Tuning a minibinder against a Nocardia YbaB/EbfC family protein

A surface rich in methionine, leucine and alanine offers a binder plenty to lean on but few polar groups to fix its position. That was the problem posed by this YbaB/EbfC DNA-binding family protein from Nocardia, where the site combined a largely hydrophobic helix face with stretches of loop. All structures and binding effects described here came from computational prediction, and none was measured in a laboratory.

Target sequence: MSNERLQADAAMMMEAFAEQMSGIAEIQRNRSQLTATVTACDKRISVTVNADGILIETKFADDIKDLSYEEIALAMTQSVQAASAKVHKQARDLMQPLRERKERLPRLSELLDGAPDLGEMMPLAPPASIAPPDAAERRREEEPTMVFGDVEDVRPRSIVSDTDR

Starting binder sequence: MYPMLLKLVKIVRWVIRKAKENGMSDEKHRRLLRKLRELEEMVEEYREMEEEYEENGMTEEEYQELMDFIEEIMEKAEEIVKEAVQ

Predicted starting complex, target first:
């Protein structure tokens, strides 16, 4: 391979890498700002979740008192689930431009002998379970604490981390 | 971002290897391998910073610090690649 060809190939690989890094950084920033809002009970209840599905705002209209406590509880649960589904879709849609770009560009490993493949996108994590805490499908997953000697601690959940907020 | 920086290291290593196959001198090859090792150390330092900041709740300032460090890593990689193909 001539040095001129190697120089062109190297420049192509570095440019493709920089472009992918810029796209990932943009997606990370845009995802951190995503929210979704769902209303229920003729707009008496409004809930907003963030990109991780965490409830960040709840609003009640003045006529919330027309609802029973049971109605409010059910509507809250269903509204948060629906809002989480919406933000999940928004996050998936953020990834779509990167997928389209990858599909239009040939894989570098197919064009260059031994070149690394730069076109792979990070897969989205599977959605978290929405089953009730006592549901049978949850009983099959026992998670011992990974912390030494602390068996009464249910495990520090990543939800107390502020990494995504 | 750490997995992507590992791919950057693979690109740089690939370029050095191909330049060596094209007749790079042994002296230049040793120098570029030393610079590659420096790049690998920068990437490992990035990983440690990223893990620490994510674990403790990342601030906007810490996020920007990580992005600035990525830029430094990319500049180092570009320097190595340019030298290898000269």
């Amino acid at each position: 391979m001539s040095n001129e060809r190697l120089q062109a190939d190297a420049a192509m690989m570095m440019e493709a890498f920089a472009e992918q890094m810029s796209g990932i950084a943009e997606i990370q920033r845009n995802r951190s700002q995503l929210t979704a809002t769902v209303t229920a009970c003729d707009k008496r209840i409004s809930v907003t979740v963030n990109a991780d599905g965490i409830l960040i705002e709840t609003k009640f209209a003045d006529d919330i008192k027309d609802l029973s406590y049971e109605e409010i509880a059910l509507a809250m649960t269903q509204s948060v689930q629906a809002a989480s589904a919406k933000v999940h879709k928004q996050a998936r849609d953020l990834m779509q431009p990167l997928r389209e770009r990858k599909e239009r560009l040939p894989r570098l490993s197919e064009l260059l002998d031994g070149a690394p493949d730069l076109g792979e996108m990070m897969p989205l994590a599977p959605p978290a379970s929405i089953a009730p805490p006592d549901a049978a499908e949850r009983r099959r997953e026992e998670e011992p604490t990974m912390v030494f000697g602390d068996v009464e601690d249910v495990r520090p959940r990543s939800i107390v981390s502020d990494t995504d907020r | 971002m750490y997995p992507m920086l590992l791919k950057l290291v693979k690109i740089v290593r690939w370029v050095i290897r191909k330049a060596k196959e094209n007749g790079m001198s042994d002296e230049k090859h040793r120098r570029l391998l030393r610079k590659l090792r420096e790049l690998e150390e920068m990437v490992e330092e990035y990983r440690e910073m990223e893990e620490e900041y994510e674990e403790n709740g990342m601030t906007e300032e810490e996020y920007q610090e990580l992005m600035d460090f990525i830029e430094e890593i990319m500049e180092k990689a570009e320097e190595i690649v340019k030298e290898a193909v000269q």

The 86-residue binder initially met the target through its N-terminus and its first and third helices. Its Met1, Met4, Leu8, Ile70 and Met74 covered a strip of the target running from Met14 to Ile24. Each step made one change to the baseline, meaning the best design so far, and was compared with it.

The first step, Y63R, had a neutral predicted effect. On the binder's third helix, Tyr63 had only grazed target Gln28, and arginine similarly brushed target Ser32. Binder Lys7 gained a hydrogen bond to the backbone of target Leu118, without evident benefit. In this pose, position 63 seemed too loosely engaged for the swap to matter, and the baseline stayed.

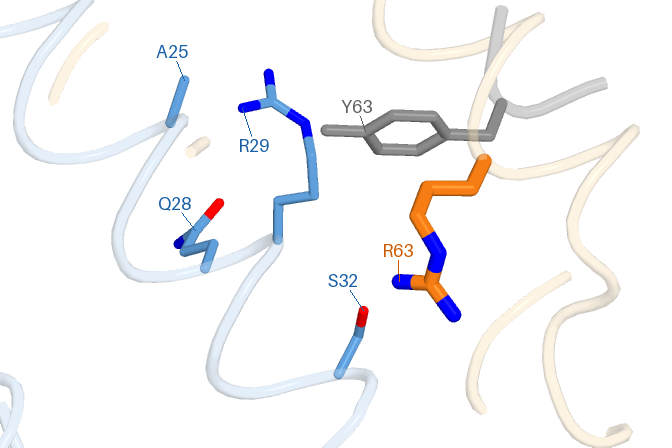
Y63R near target Ala25, Gln28, Arg29 and Ser32, with the old side chain in gray, the new one in orange and target residues in blue. Here and below, any dashes link polar atoms that lie close in one sampled model; the description keeps to bonds found in a majority of the models.

K7H left predicted binding essentially unchanged. Lys7, on the binder's first helix, had made glancing contact with target Phe17, Asp117 and Leu118. Histidine settled against target Phe17 and Pro116, as a flat ring can, but the closer packing brought no clear advantage and was not kept.

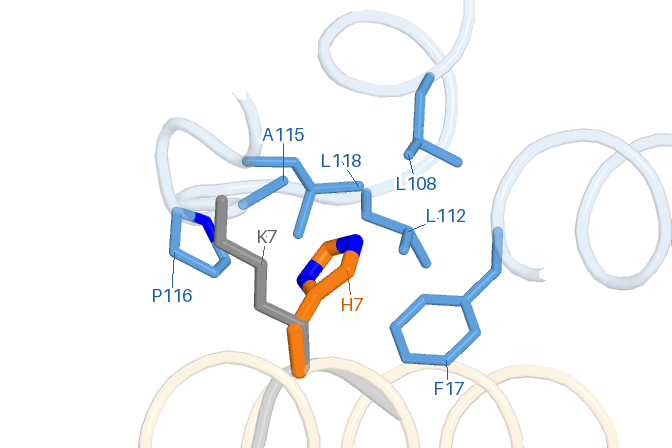
K7H with target Phe17, Pro116 and Leu118, the old binder overlaid on the new pose.

For K7D, the predicted effect was positive. Where lysine had skimmed the surface, aspartate packed against target Leu118 and hydrogen-bonded to the backbone of target Gly119. Farther along that loop, binder Met1 gained a backbone-to-backbone hydrogen bond with target Met122 and contact with Pro123, while binder Pro3 met target Met122. A few contacts with the target helix were lost, including binder Met4 with Phe17.

A short carboxylate is well suited to accepting a hydrogen bond from a backbone amide, so it plausibly held the loop in a way that lysine and histidine had not. K7D entered the baseline.

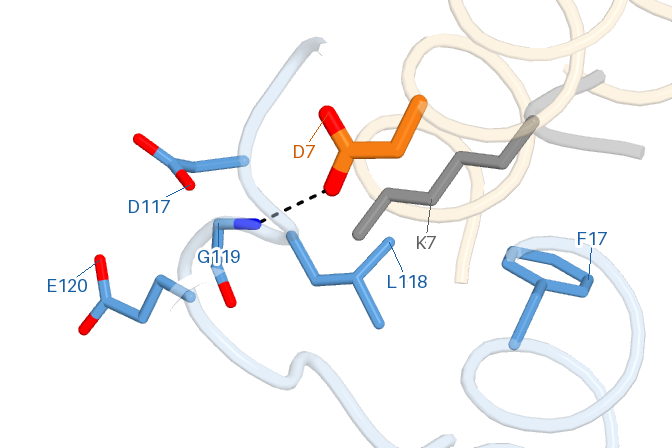
K7D beside target Phe17 and the loop from Asp117 to Glu120.

The next step, Y63W, had a strongly negative predicted effect. In the new baseline, binder Tyr63 hydrogen-bonded to target Gln28 and packed against Gln28, Leu124 and Pro126, bridging helix and loop. Tryptophan touched only target Ala25 and Gln28 on the helix, and binder Met1 lost its hold on target Met122, Pro123 and Leu124. The bulkier ring apparently could not maintain the bridge, which had been absent when arginine was tolerated. Tyrosine stayed.

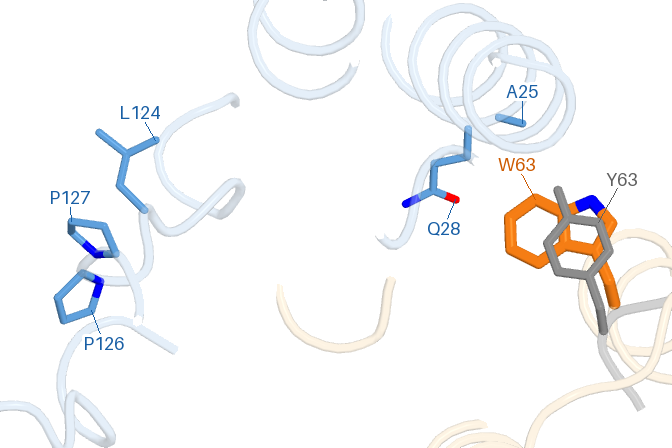
Y63W among target Ala25, Gln28, Leu124, Pro126 and Pro127.

L8K came out neutral in the prediction. On the binder's first helix, lysine lay against target Met14 and Phe17 just as leucine had, probably using the hydrocarbon part of its side chain. Elsewhere, binder Tyr63 traded target Gln28 for Ala125, and binder Met58 reached target Leu124. With no net gain, the baseline kept leucine.

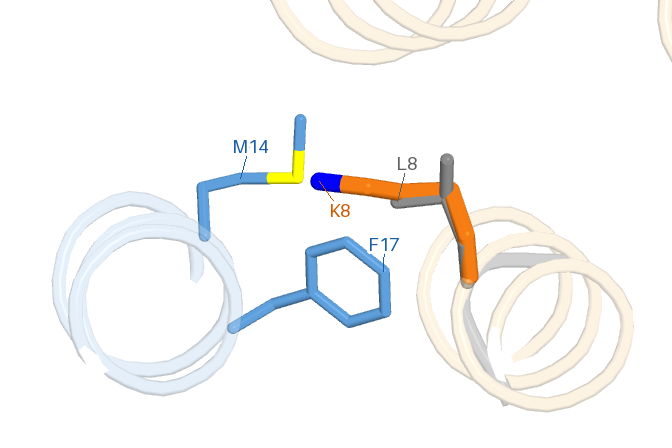
L8K next to target Met14 and Phe17.

With Y63F, the predicted effect was negative. Removing the hydroxyl from binder Tyr63 eliminated its hydrogen bond to target Gln28, and the ring left target Leu124 and Pro126 to lie against Gln28 and Arg29. Binder Met1 again lost its loop contacts. The hydroxyl may have helped orient the ring toward the loop, although the previous step suggested that the Gln28 bond itself was dispensable. The change was discarded.

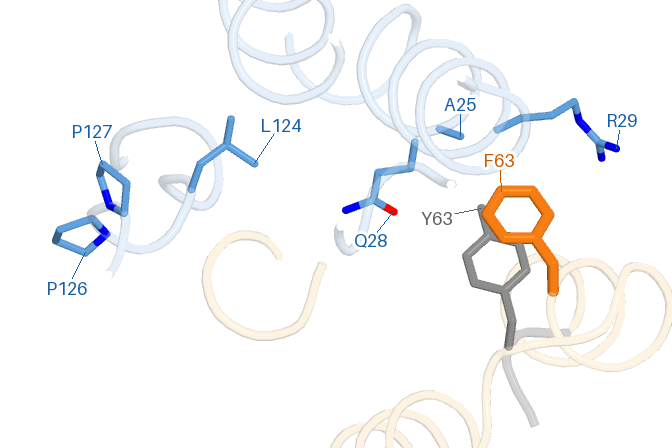
Y63F between target Ala25, Gln28 and Arg29 and loop residues Leu124, Pro126 and Pro127.

D68R produced a positive predicted effect. Neither aspartate nor arginine at this position on the binder's third helix made steady contact with the target, and binder Ile11 lost its contact with target Phe17, so the contacts did not explain the gain. Reversing a charge in an acidic stretch might have stabilized the helix or eased repulsion from the acidic target, but both ideas are conjecture. The baseline now carried K7D+D68R.

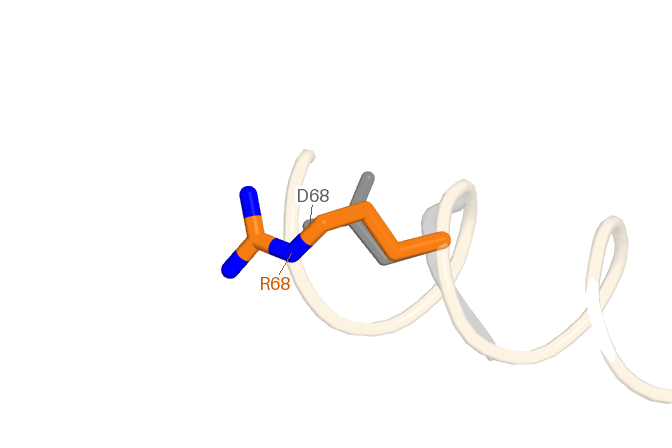
D68R, with no target residue close enough to be drawn.

The predicted effect of M4N was strongly negative. Met4, early in the binder's first helix, had nestled among Gln20, Met21 and Ile24 of the target helix and Met121 and Met122 of its loop. Asparagine merely skimmed target Phe17, Glu120 and Met121, and binder Met1 lost contacts with both helix and loop. A short polar amide was probably unable to fill this greasy space, and methionine was retained.

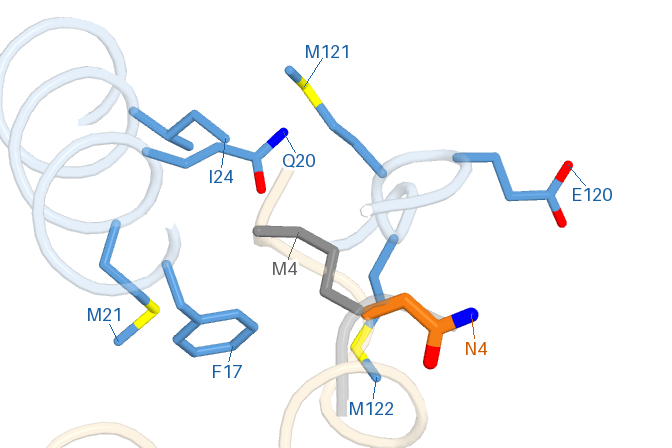
M4N surrounded by target Phe17, Gln20, Met21, Ile24, Glu120, Met121 and Met122.

Y63W, tried on the baseline containing D68R, was again strongly negative in the prediction. Tryptophan rested on target Ala25 and Arg29, giving up the tyrosine's contacts with Gln28, Leu124 and Pro126. Binder Met1 lost target Met122 and Leu124, and binder Met4 lost target Met121. The repetition supported the idea that position 63 and the binder's N-terminus held the loop cooperatively. The baseline stood.

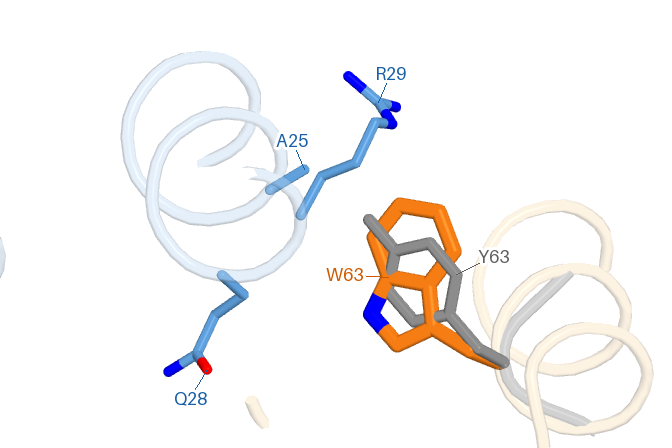
Y63W near target Ala25, Gln28 and Arg29, the old binder overlaid on the new pose.

M67Q made no appreciable predicted difference. Met67, on the binder's third helix, had lightly touched target Ala25, Gln28 and Leu124, and glutamine still brushed the latter two. A salt bridge appeared between binder Lys18 and target Asp113, while binder Asn22 lost its packing on target Met1. This peripheral position seemed to accept a polar side chain of similar length, but the change was not carried forward.

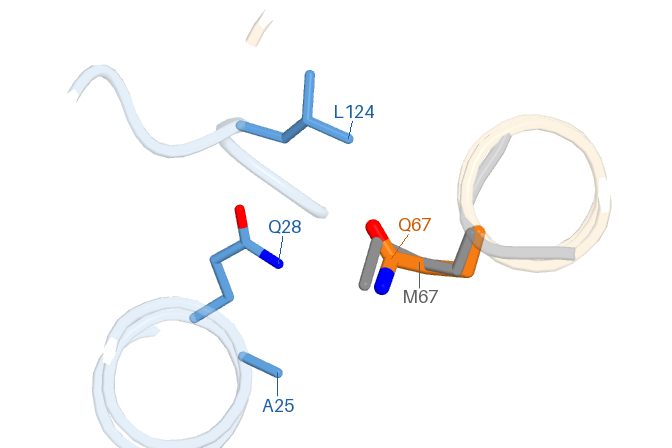
M67Q near target Ala25, Gln28 and Leu124.

E75S was likewise neutral in its predicted effect. Neither side chain at this position on the binder's third helix steadily touched the target, and the other contacts held. Removing a negative charge was therefore no general route to improvement, and glutamate stayed.

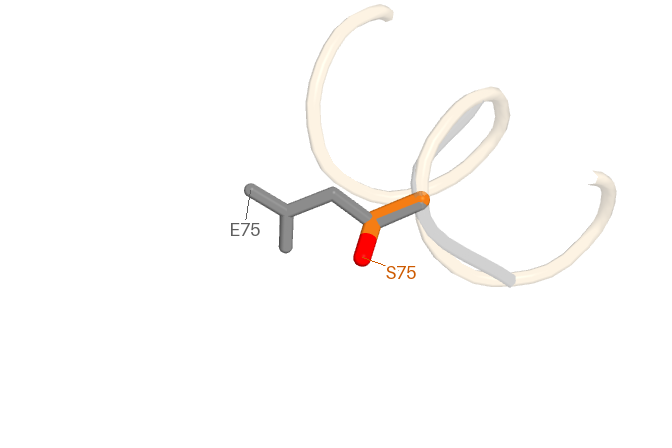
E75S, with no target residue within drawing range.

For R17Q, the prediction was negative. Arg17, on the binder's first helix, had only a faint contact with target Gly114, and glutamine had no steady contact at all. Binder Tyr63 also lost target Gln28, and binder Met74 lost target Met21. The local contacts explained little, though the positive charge may have complemented nearby acidic target residues such as Asp113. Arginine was kept.

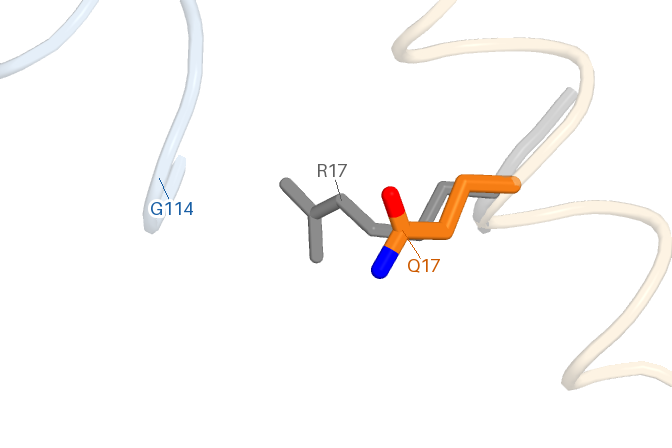
R17Q near target Gly114.

M1N had a large negative predicted effect. The binder's N-terminal methionine had packed against target Met21, Ile24, Pro123 and Leu124 while hydrogen-bonding, backbone to backbone, with Met122. Asparagine replaced all of this with a hydrogen bond to the backbone of target Leu124, and binder Pro3 and Met4 both lost target Met122. The polar contact apparently could not make up for the missing hydrophobic bulk, so the baseline was unchanged.

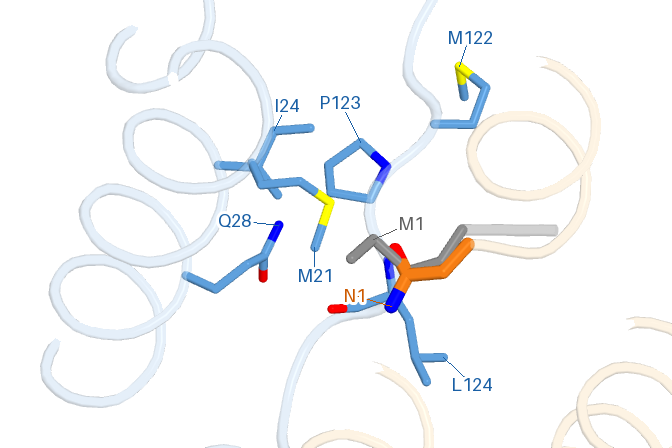
M1N among target Met21, Ile24, Gln28, Met122, Pro123 and Leu124.

The predicted effect of M1S was also strongly negative. Serine touched target Pro123 and hydrogen-bonded to the backbone of Leu124, but did not reach Met21 or Ile24 as methionine had. Target Met122 again slipped away from binder positions 1, 3 and 4. Both polar replacements suggested that a long nonpolar side chain was needed here to join helix and loop. Methionine remained.

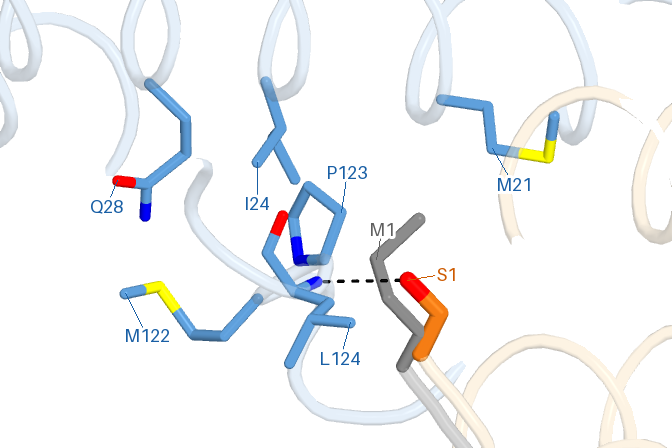
M1S among target Met21, Ile24, Gln28, Met122, Pro123 and Leu124.

Y46M gave a negative predicted effect. Tyr46, on the binder's second helix, had just reached target Leu124, whereas methionine made no steady target contact. Binder Met1 lost target Ile24, and binder Ile70 lost target Met21. The ring may have supported the binder's own packing behind the interface, since its direct contact seemed too slight to explain the result. The change was dropped.

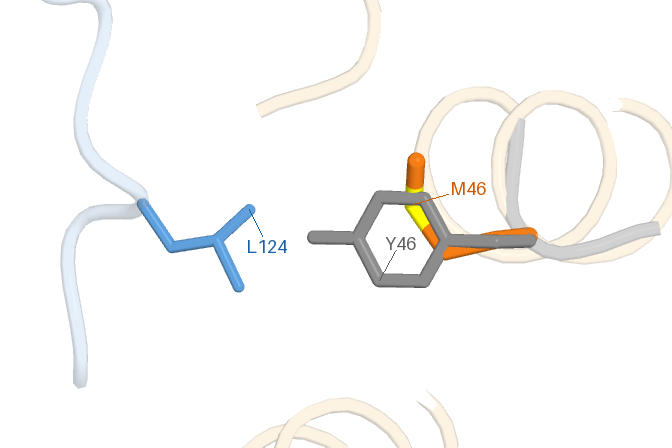
Y46M near target Leu124.

The best design overall was K7D+D68R. Its predicted binding was far better than that of the starting design, and its interface was modelled with confidence.

Final binder sequence: MYPMLLDLVKIVRWVIRKAKENGMSDEKHRRLLRKLRELEEMVEEYREMEEEYEENGMTEEEYQELMRFIEEIMEKAEEIVKEAVQ

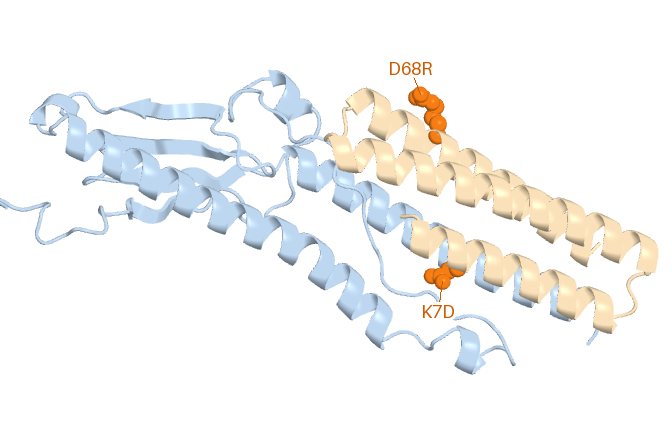
The final complex, with the target in pale blue, the binder in pale orange and the changed side chains, Asp7 and Arg68, as orange spheres.

Taken together, the predictions favored a binder that gripped the target's helix and loop at once. Long hydrophobic side chains at binder positions 1 and 4 carried that grip, spanning from target Met21 and Ile24 to the stretch between Met121 and Leu124. Aspartate at position 7 engaged the loop backbone at target Gly119, and tyrosine at position 63 linked target Gln28 with Leu124 and Pro126. Binder Trp14, Ile70, Met74, Val81 and Val85 supplied further packing, although their preferences went untested.

The predictions also favored arginine at binder positions 17 and 68 and tyrosine at 46, for less certain reasons, and tolerated the polar replacements tried at 8, 67 and 75. The changes to avoid were short polar residues at positions 1 or 4 and tryptophan or phenylalanine at 63, all of which loosened the modelled hold on the target's loop.